# Shaping a nanobody against SR1, swap by swap

A tyrosine sits on a strand of the SR1 protein, offering an aromatic ring to pack against and polar atoms for hydrogen bonds. SR1 is our target, and the binder is a nanobody, which presents three loops, CDR1 to CDR3.

Target: MLTIKCADCKTKIMKYKKIGRGKVLRCYRDRITRLYDYKVEGDELKCGNCGNVIGDIEKKQVDMNQHSFTYSGHKEKK

Starting nanobody: QVQLQESGGGLEQAGDSLRLSCAASGLTSRYAESGWFRQAPGKEREFVAYIDWSGGSTYYTNSVKGRFTISRDNAKNTVYLQMNSLKPEDTAVYYCARGLLINGTLSPSYNSYWGQGTQVTVSS

Structure prediction before any mutation:
């Protein structure tokens, strides 16, 4: 389970169940287990505190902006 | 920016029907999900109804199942709450919300876009 935070202001955005090792390129919507401070404007997921664009919202996933977030916690094995 | 405006609230008798509307304007997401919440005096805001971006999945709190129906018109960026068989316990300020949801449910603690609310009062 990962905690994803805004890289600019450190605000908590979500908890995410990352399966497998590697970069967090996408957050699949059905693996997002908790949401905190966020905004949705157009198809952009933004930090709710500062408006930094965290990623682009698609039908089944959020395509993550690799410069916009940090994360901590453990990635899951399948 | 997204702005949400609720309308359609009012004073009703128990057993009557009322339809709430929530019009969205600005940079609305094609894939954002919507819901209705309500807050009675002295109580915390509670979830009422949810609809996904496609209209294919809906959820209702148990106290309104079978009486309330959520729907959406994507061409008008508008979400509706049809409220039938109203009860005095439905008295509250009703808020619509848009955001990204987990498991098809909006959380009242999320920083989604919220409207200013519309009062529904049901007398016995």
């Amino acid at each position: 389970m990962l905690t994803i935070k805004c890289a600019d202001c450190k605000t908590k955005i979500m908890k995410y169940k990352k399966i497998g090792r590697g970069k967090v390129l996408r957050c699949y919507r059905d693996r997002i287990t908790r949401l905190y401070d966020y905004k949705v404007e157009g198809d952009e997921l933004k930090c709710g505190n500062c408006g930094n664009v965290i990623g682009d919202i698609e039908k089944k996933q959020v395509d993550m902006n690799q410069h916009s977030f940090t994360y901590s916690g453990h990635k899951e094995k399948k | 920016q997204v702005q949400l405006q609720e309308s359609g609230g009012g004073l009703e008798q128990a057993g009557d029907s009322l339809r709430l509307s929530c019009a969205a304007s600005g940079l609305t997401s094609r894939y954002a999900e919507s819901g209705w919440f309500r807050q009675a005096p002295g109580k915390e805001r509670e979830f009422v109804a949810y609809i996904d971006w496609s209209g294919g999945s809906t959820y209702y709190t148990n106290s309104v199942k079978g009486r309330f129906t959520i729907s959406r018109d994507n061409a008008k960026n508008t979400v509706y709450l049809q409220m039938n068989s109203l009860k005095p316990e439905d008295t509250a300020v009703y808020y619509c919300a848009r955001g990204l949801l987990i498991n098809g449910t909006l959380s009242p603690s999320y920083n989604s876009y919220w409207g200013q609310g519309t009062q529904v009062t049901v007398s016995s």

Numbering is sequential along each chain, with no antibody scheme. Each step makes swaps in the working design, the best so far. All structures and binding effects here are computed, and only experiments could confirm them.

## Step 1

In CDR3, Gly99 goes to His and Tyr113 to Ser. The starting design has no reliable placement on SR1, so their contacts are unknown. The variant ranks about the same and is set aside. It cannot be placed either.

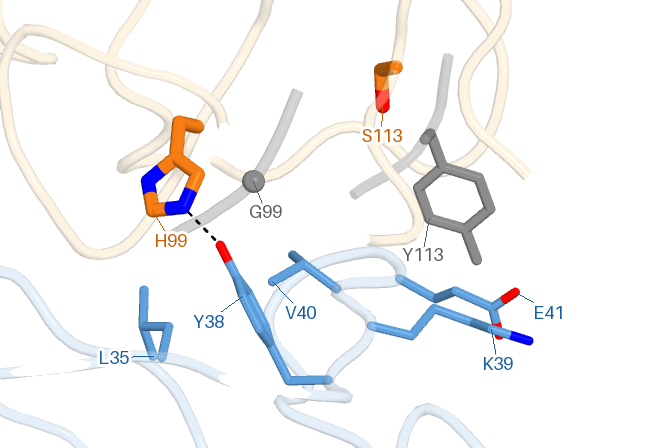
Gly99 to His and Tyr113 to Ser near target Tyr38, Lys39 and Val40, with old side chains gray, new ones orange and target residues blue. Only one of the repeated predictions is pictured each time, with dashes for its possible hydrogen bonds; only those that persist from model to model count as bonds in the text.

## Step 2

The swaps are Tyr31 to Ala in CDR1 and Tyr110 to Leu in CDR3, both with unknown contacts. The pair ranks worse and is dropped. Two aromatic rings are gone, but no dependable interface shows why that matters.

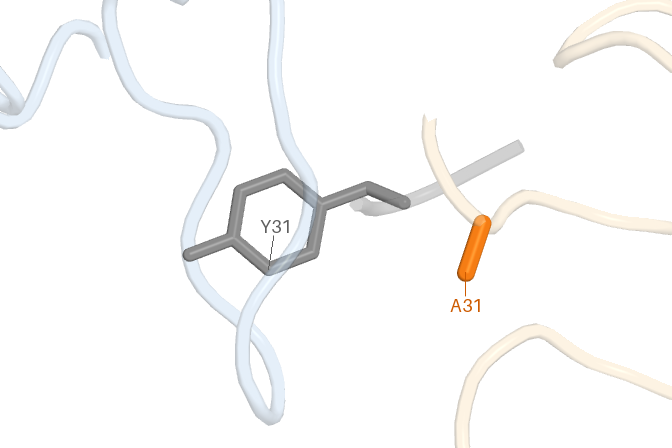
Tyr31 to Ala, with the old binder laid onto the new pose and no target residue close enough to draw.

## Step 3

CDR1 takes Ala32 to Ile, at a position with no established contacts. This ranks better and becomes the working design. The nanobody now has a credible pose, with its Ile32 against target Val40. The larger hydrophobic side chain probably reaches a surface that alanine cannot.

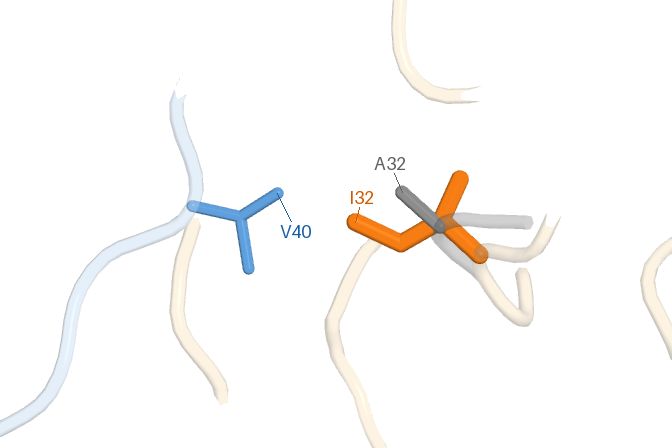
Binder Ala32 to Ile beside target Val40.

## Step 4

In CDR1, Tyr31 goes to Glu and Ile32 to Leu. The tyrosine lies against target Ile57, Glu58 and Lys59 and has a backbone hydrogen bond with target Arg29. The isoleucine meets target Val40.

The variant ranks far worse and is discarded, its placement now uncertain. Glutamate may be repelled by target Glu58, though leucine's different branching could also contribute.

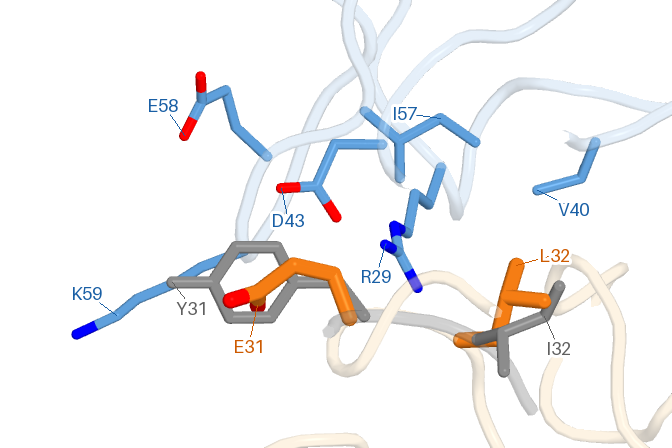
Binder Tyr31 to Glu and Ile32 to Leu, with target Arg29, Val40, Ile57, Glu58 and Lys59.

## Step 5

Two side chains shorten: Glu33 to Asp in CDR1 and Ile102 to Val in CDR3. Glu33 only grazes target Arg29, and Ile102 has no consistent partner.

The result far outperforms the working design in silico and replaces it. Asp33 forms a salt bridge with target Arg29, while Val102 nestles against target Ile32, Thr33, Arg34 and Leu35. Binder Leu100 gains target Val40 but gives up target Arg29, Leu45 and Val62. The shorter side chains may let the loops seat differently, though neither swap can be credited alone.

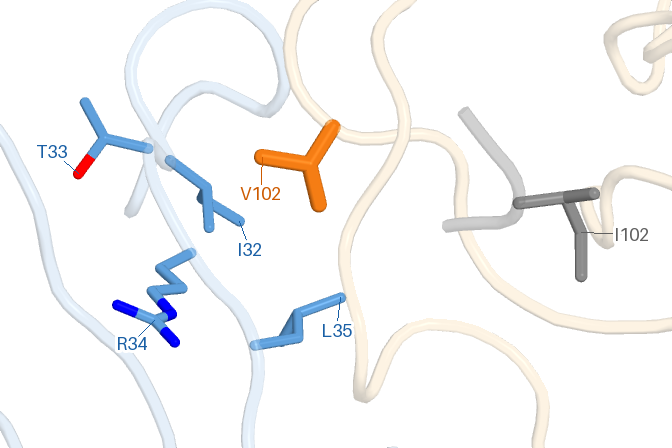
Ile102 to Val against target Ile32, Thr33, Arg34 and Leu35, with the old binder laid onto the new pose.

## Step 6

Ser29 to Lys in CDR1 comes with Trp53 to Asp in CDR2. The serine hydrogen-bonds to the backbone of target Gly42. The tryptophan rests on target Lys59 and bonds to its backbone.

Together they are predicted to diminish binding sharply, and neither is kept. No trustworthy pose remains, perhaps because both hydrogen bonds depend on the original side chains.

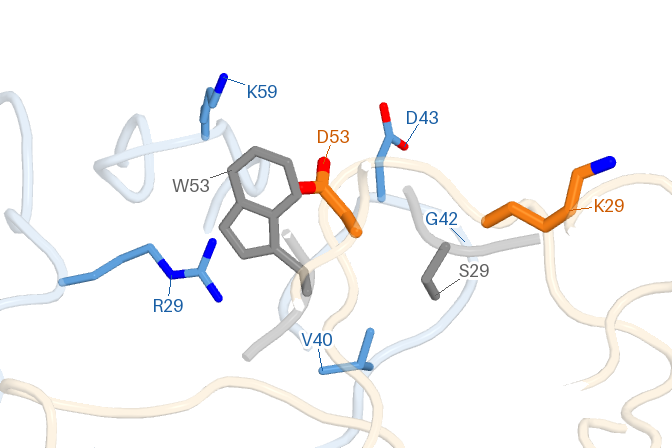
Binder Ser29 to Lys and Trp53 to Asp, with target Gly42, Asp43 and Lys59.

## Step 7

The binder takes Tyr31 to Gln and Val102 to Ile. The tyrosine covers target residues 57 to 59, and the valine target residues 32 to 35.

This ranks far worse and is dropped, with no clear placement. Ile102 allowed a pose in step 3, so suspicion falls on the missing ring, although the swaps are not separated.

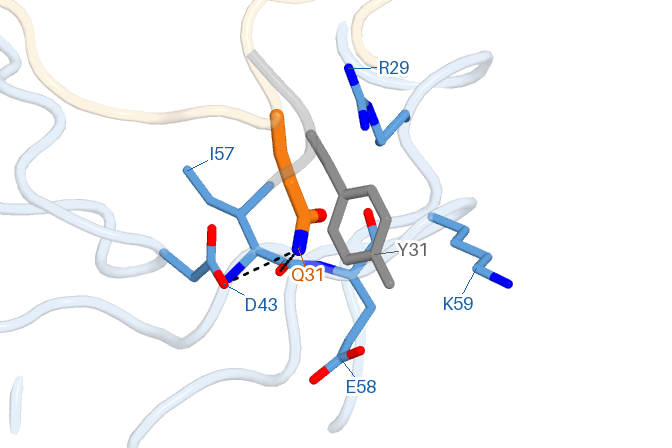
Tyr31 to Gln near target Arg29, Ile57, Glu58 and Lys59.

## Step 8

Tyr110 to Thr changes a CDR3 residue that shares a backbone hydrogen bond with target Tyr38. The variant underperforms in silico and is not kept. Thr110 merely brushes target Leu35, Tyr36 and Tyr38, and binder Leu100 leaves target Val40. A large side chain here may help position the backbone for its bond.

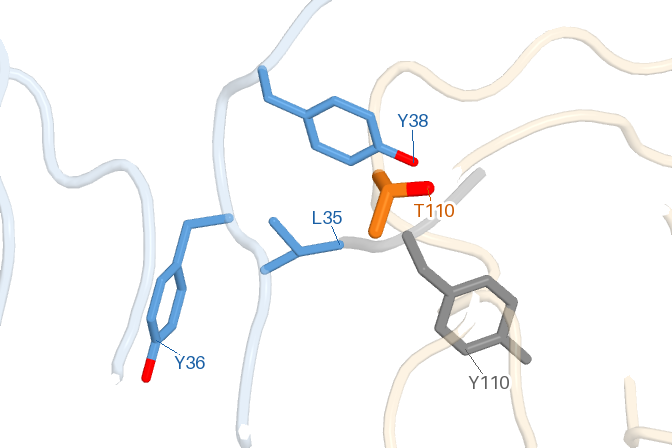
Tyr110 to Thr near target Leu35, Tyr36 and Tyr38, with the old binder laid onto the new pose.

## Step 9

Next come Thr28 to Ser in CDR1 and Leu100 to Arg in CDR3. Thr28 skims target Gly42 and Asp43. Leu100 sits among target Leu35, Tyr38, Val40 and Ile57, with a backbone hydrogen bond to that tyrosine.

The pair ranks far worse and is rejected. The pose becomes unreliable, most likely because a charged arginine suits this hydrophobic patch poorly.

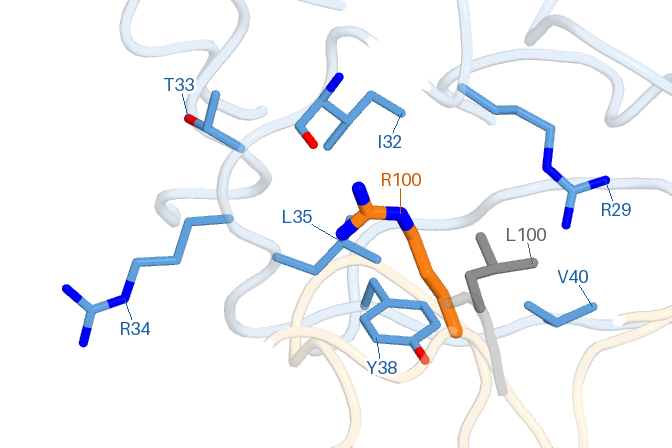
Leu100 to Arg among target Leu35, Tyr38 and Val40, with the variant laid onto the earlier design's pose.

## Step 10

Binder Tyr31 goes to Gly and Asn103 to Asp. The tyrosine leans on target residues 57 to 59, while the asparagine, in CDR3, lightly meets target Ile32 and Thr33.

Predicted binding diminishes greatly, so the working design stays. The variant has no convincing pose. Glycine removes the ring and may loosen CDR1, while the new charge's role is unclear.

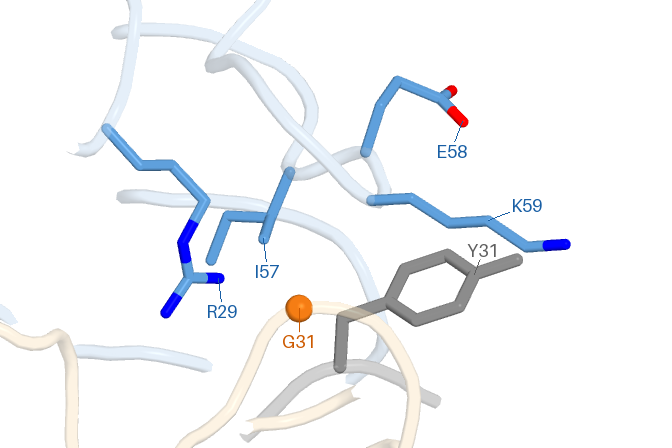
Tyr31 to Gly beside target Arg29, Ile57, Glu58 and Lys59.

## Step 11

Two binder aromatics change, Trp53 to Ser and Tyr110 to Phe. Their respective target partners are Lys59 and Tyr38.

The variant ranks worse and is left behind. Phe110 keeps the backbone bond and presses against target Arg34 and Leu35, whereas Ser53 makes no lasting contact. Losing the tryptophan looks the likelier cost.

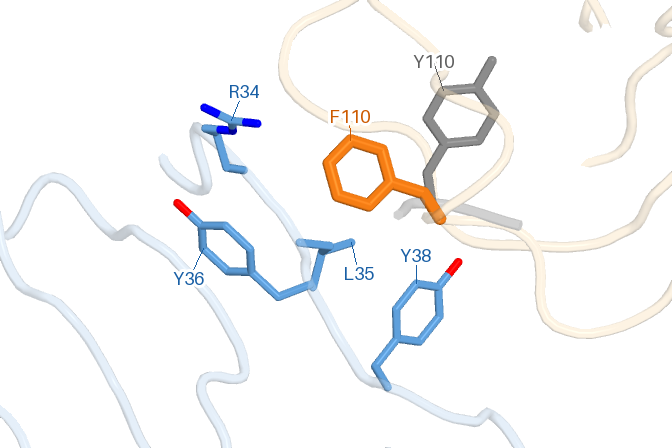
Tyr110 to Phe with target Arg34, Leu35, Tyr36 and Tyr38.

## Step 12

Binder Ser29 goes to Arg and Asn103 to Met. The serine bonds to target Gly42's backbone, and the asparagine grazes target Ile32 and Thr33.

The pair underperforms badly in silico and is dropped. Met103 settles on target Thr33, but the new arginine lacks serine's hydrogen bond. Binder Arg30 also stops packing against target Asp43, and binder Leu100 against target Val40. As lysine suggested in step 6, a long, positive side chain may not fit here.

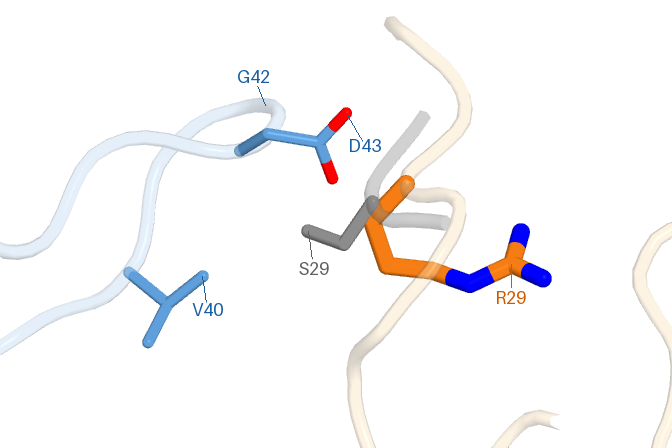
Binder Ser29 to Arg near target Val40, Gly42 and Asp43.

## Step 13

Tyr31 to Asn in CDR1 is paired with Ser109 to Leu in CDR3. The tyrosine spans target residues 57 to 59, and the serine just reaches target Tyr36 and Tyr38.

This ranks far worse and is discarded, without a dependable pose. Asparagine probably cannot replace the ring's packing, consistent with the other Tyr31 variants, though leucine could also crowd CDR3.

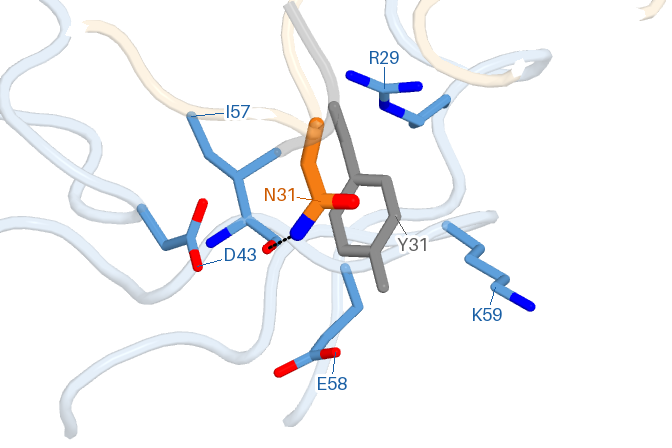
Tyr31 to Asn near target Arg29, Ile57, Glu58 and Lys59.

## Step 14

Ser112 to His alters a CDR3 residue in glancing contact with target Tyr38, Lys39 and Val40. The swap is predicted to diminish binding steeply and is not kept. His112 only brushes target Tyr38, while binder Leu100 loses target Val40 and binder Val102 loses target Thr33. The added bulk may shift the loop.

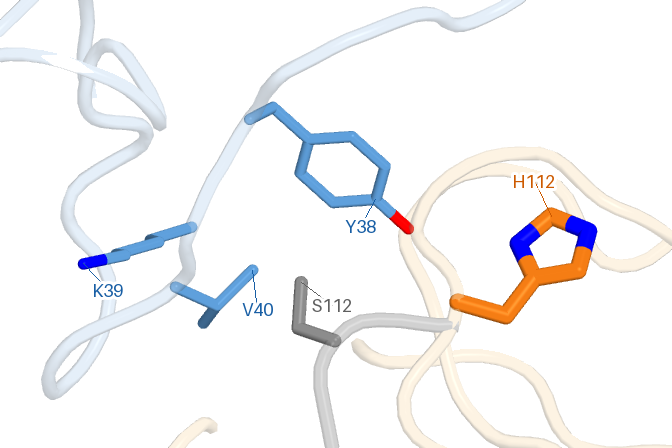
Ser112 to His beside target Tyr38, Lys39 and Val40.

## Step 15

CDR3 takes Ser107 to Glu and Ser112 to Trp. The first serine skims target Leu35, the second target residues 38 to 40.

The variant ranks far worse and is set aside. Glu107 finds no stable partner and Trp112 hardly meets target Tyr38, although binder Asn111 now rests against it. Bulk at position 112 again seems unwelcome, but glutamate may share the blame.

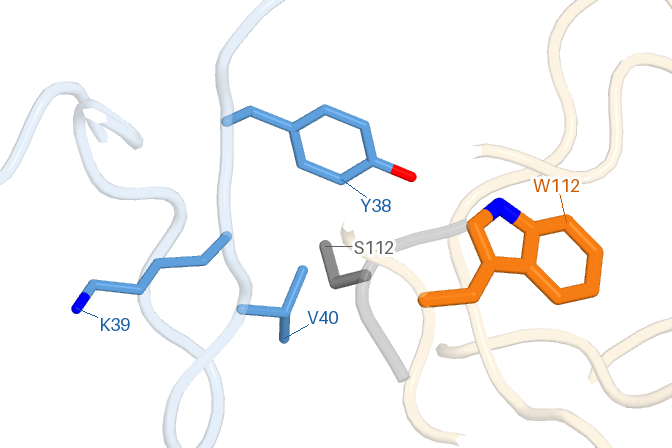
Ser112 to Trp beside target Tyr38, Lys39 and Val40.

## Step 16

The swaps are Ser34 to Met in CDR1 and Thr105 to Arg in CDR3. Neither old residue consistently touches SR1.

The pair is predicted to boost binding and is kept. The new residues have no regular target partners either, but binder Asn103 gains a hydrogen bond to target Thr33's backbone. Binder Ser109 adds a backbone bond with target Tyr38, and binder Tyr110 meets target Asp37. Binder Leu100 and Tyr113 both lose contacts with target Val40. The benefit may be indirect, and the contacts do not reveal which swap supplies it.

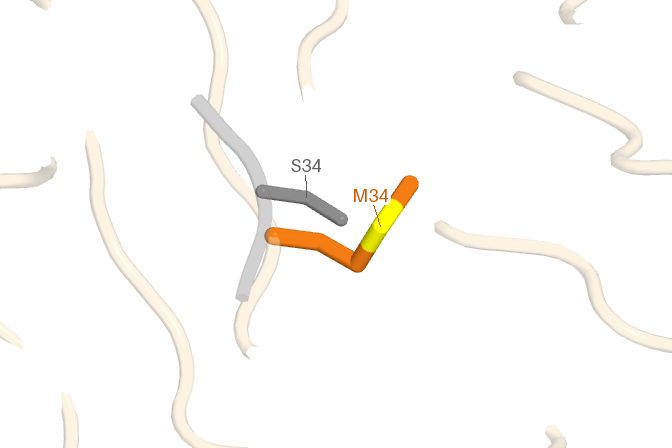
Binder Ser34 to Met, with no target residue close enough to draw.

## The final design

The best design comes from step 16 and carries Ala32 to Ile, Glu33 to Asp, Ser34 to Met, Ile102 to Val and Thr105 to Arg. It ranks far better than the start, and its interface is predicted with confidence.

Final nanobody: QVQLQESGGGLEQAGDSLRLSCAASGLTSRYIDMGWFRQAPGKEREFVAYIDWSGGSTYYTNSVKGRFTISRDNAKNTVYLQMNSLKPEDTAVYYCARGLLVNGRLSPSYNSYWGQGTQVTVSS

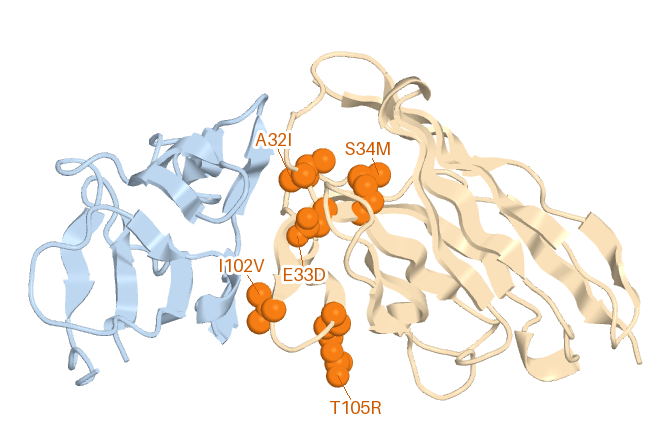
The whole final complex, with SR1 pale blue, the nanobody pale orange and side chains that differ from the start as orange spheres.

## What SR1 wants from a binder

The predictions favor aliphatic side chains on SR1's hydrophobic surface. Binder Ile32 covers target Val40, binder Leu100 meets target Leu35, Tyr38 and Ile57, and binder Val102 lies on target Ile32, Thr33 and Leu35. CDR3 also makes backbone hydrogen bonds with target Tyr38, apparently helped by an aromatic residue at binder position 110.

Around this core, they favor binder Tyr31 and Trp53 beside target Lys59, a small hydrogen-bonding Ser29 at target Gly42, and complementary charges. Binder Asp33 pairs with target Arg29, and binder Arg30 with target Asp43 and Glu58.

In the binder, they argue against removing the rings at 31, 53 and 110, placing arginine at 100, putting long positive side chains at 29, or adding bulk at 112. Of these warnings, only those for 110 and 112 rest on single swaps, and the others are inferred from pairs.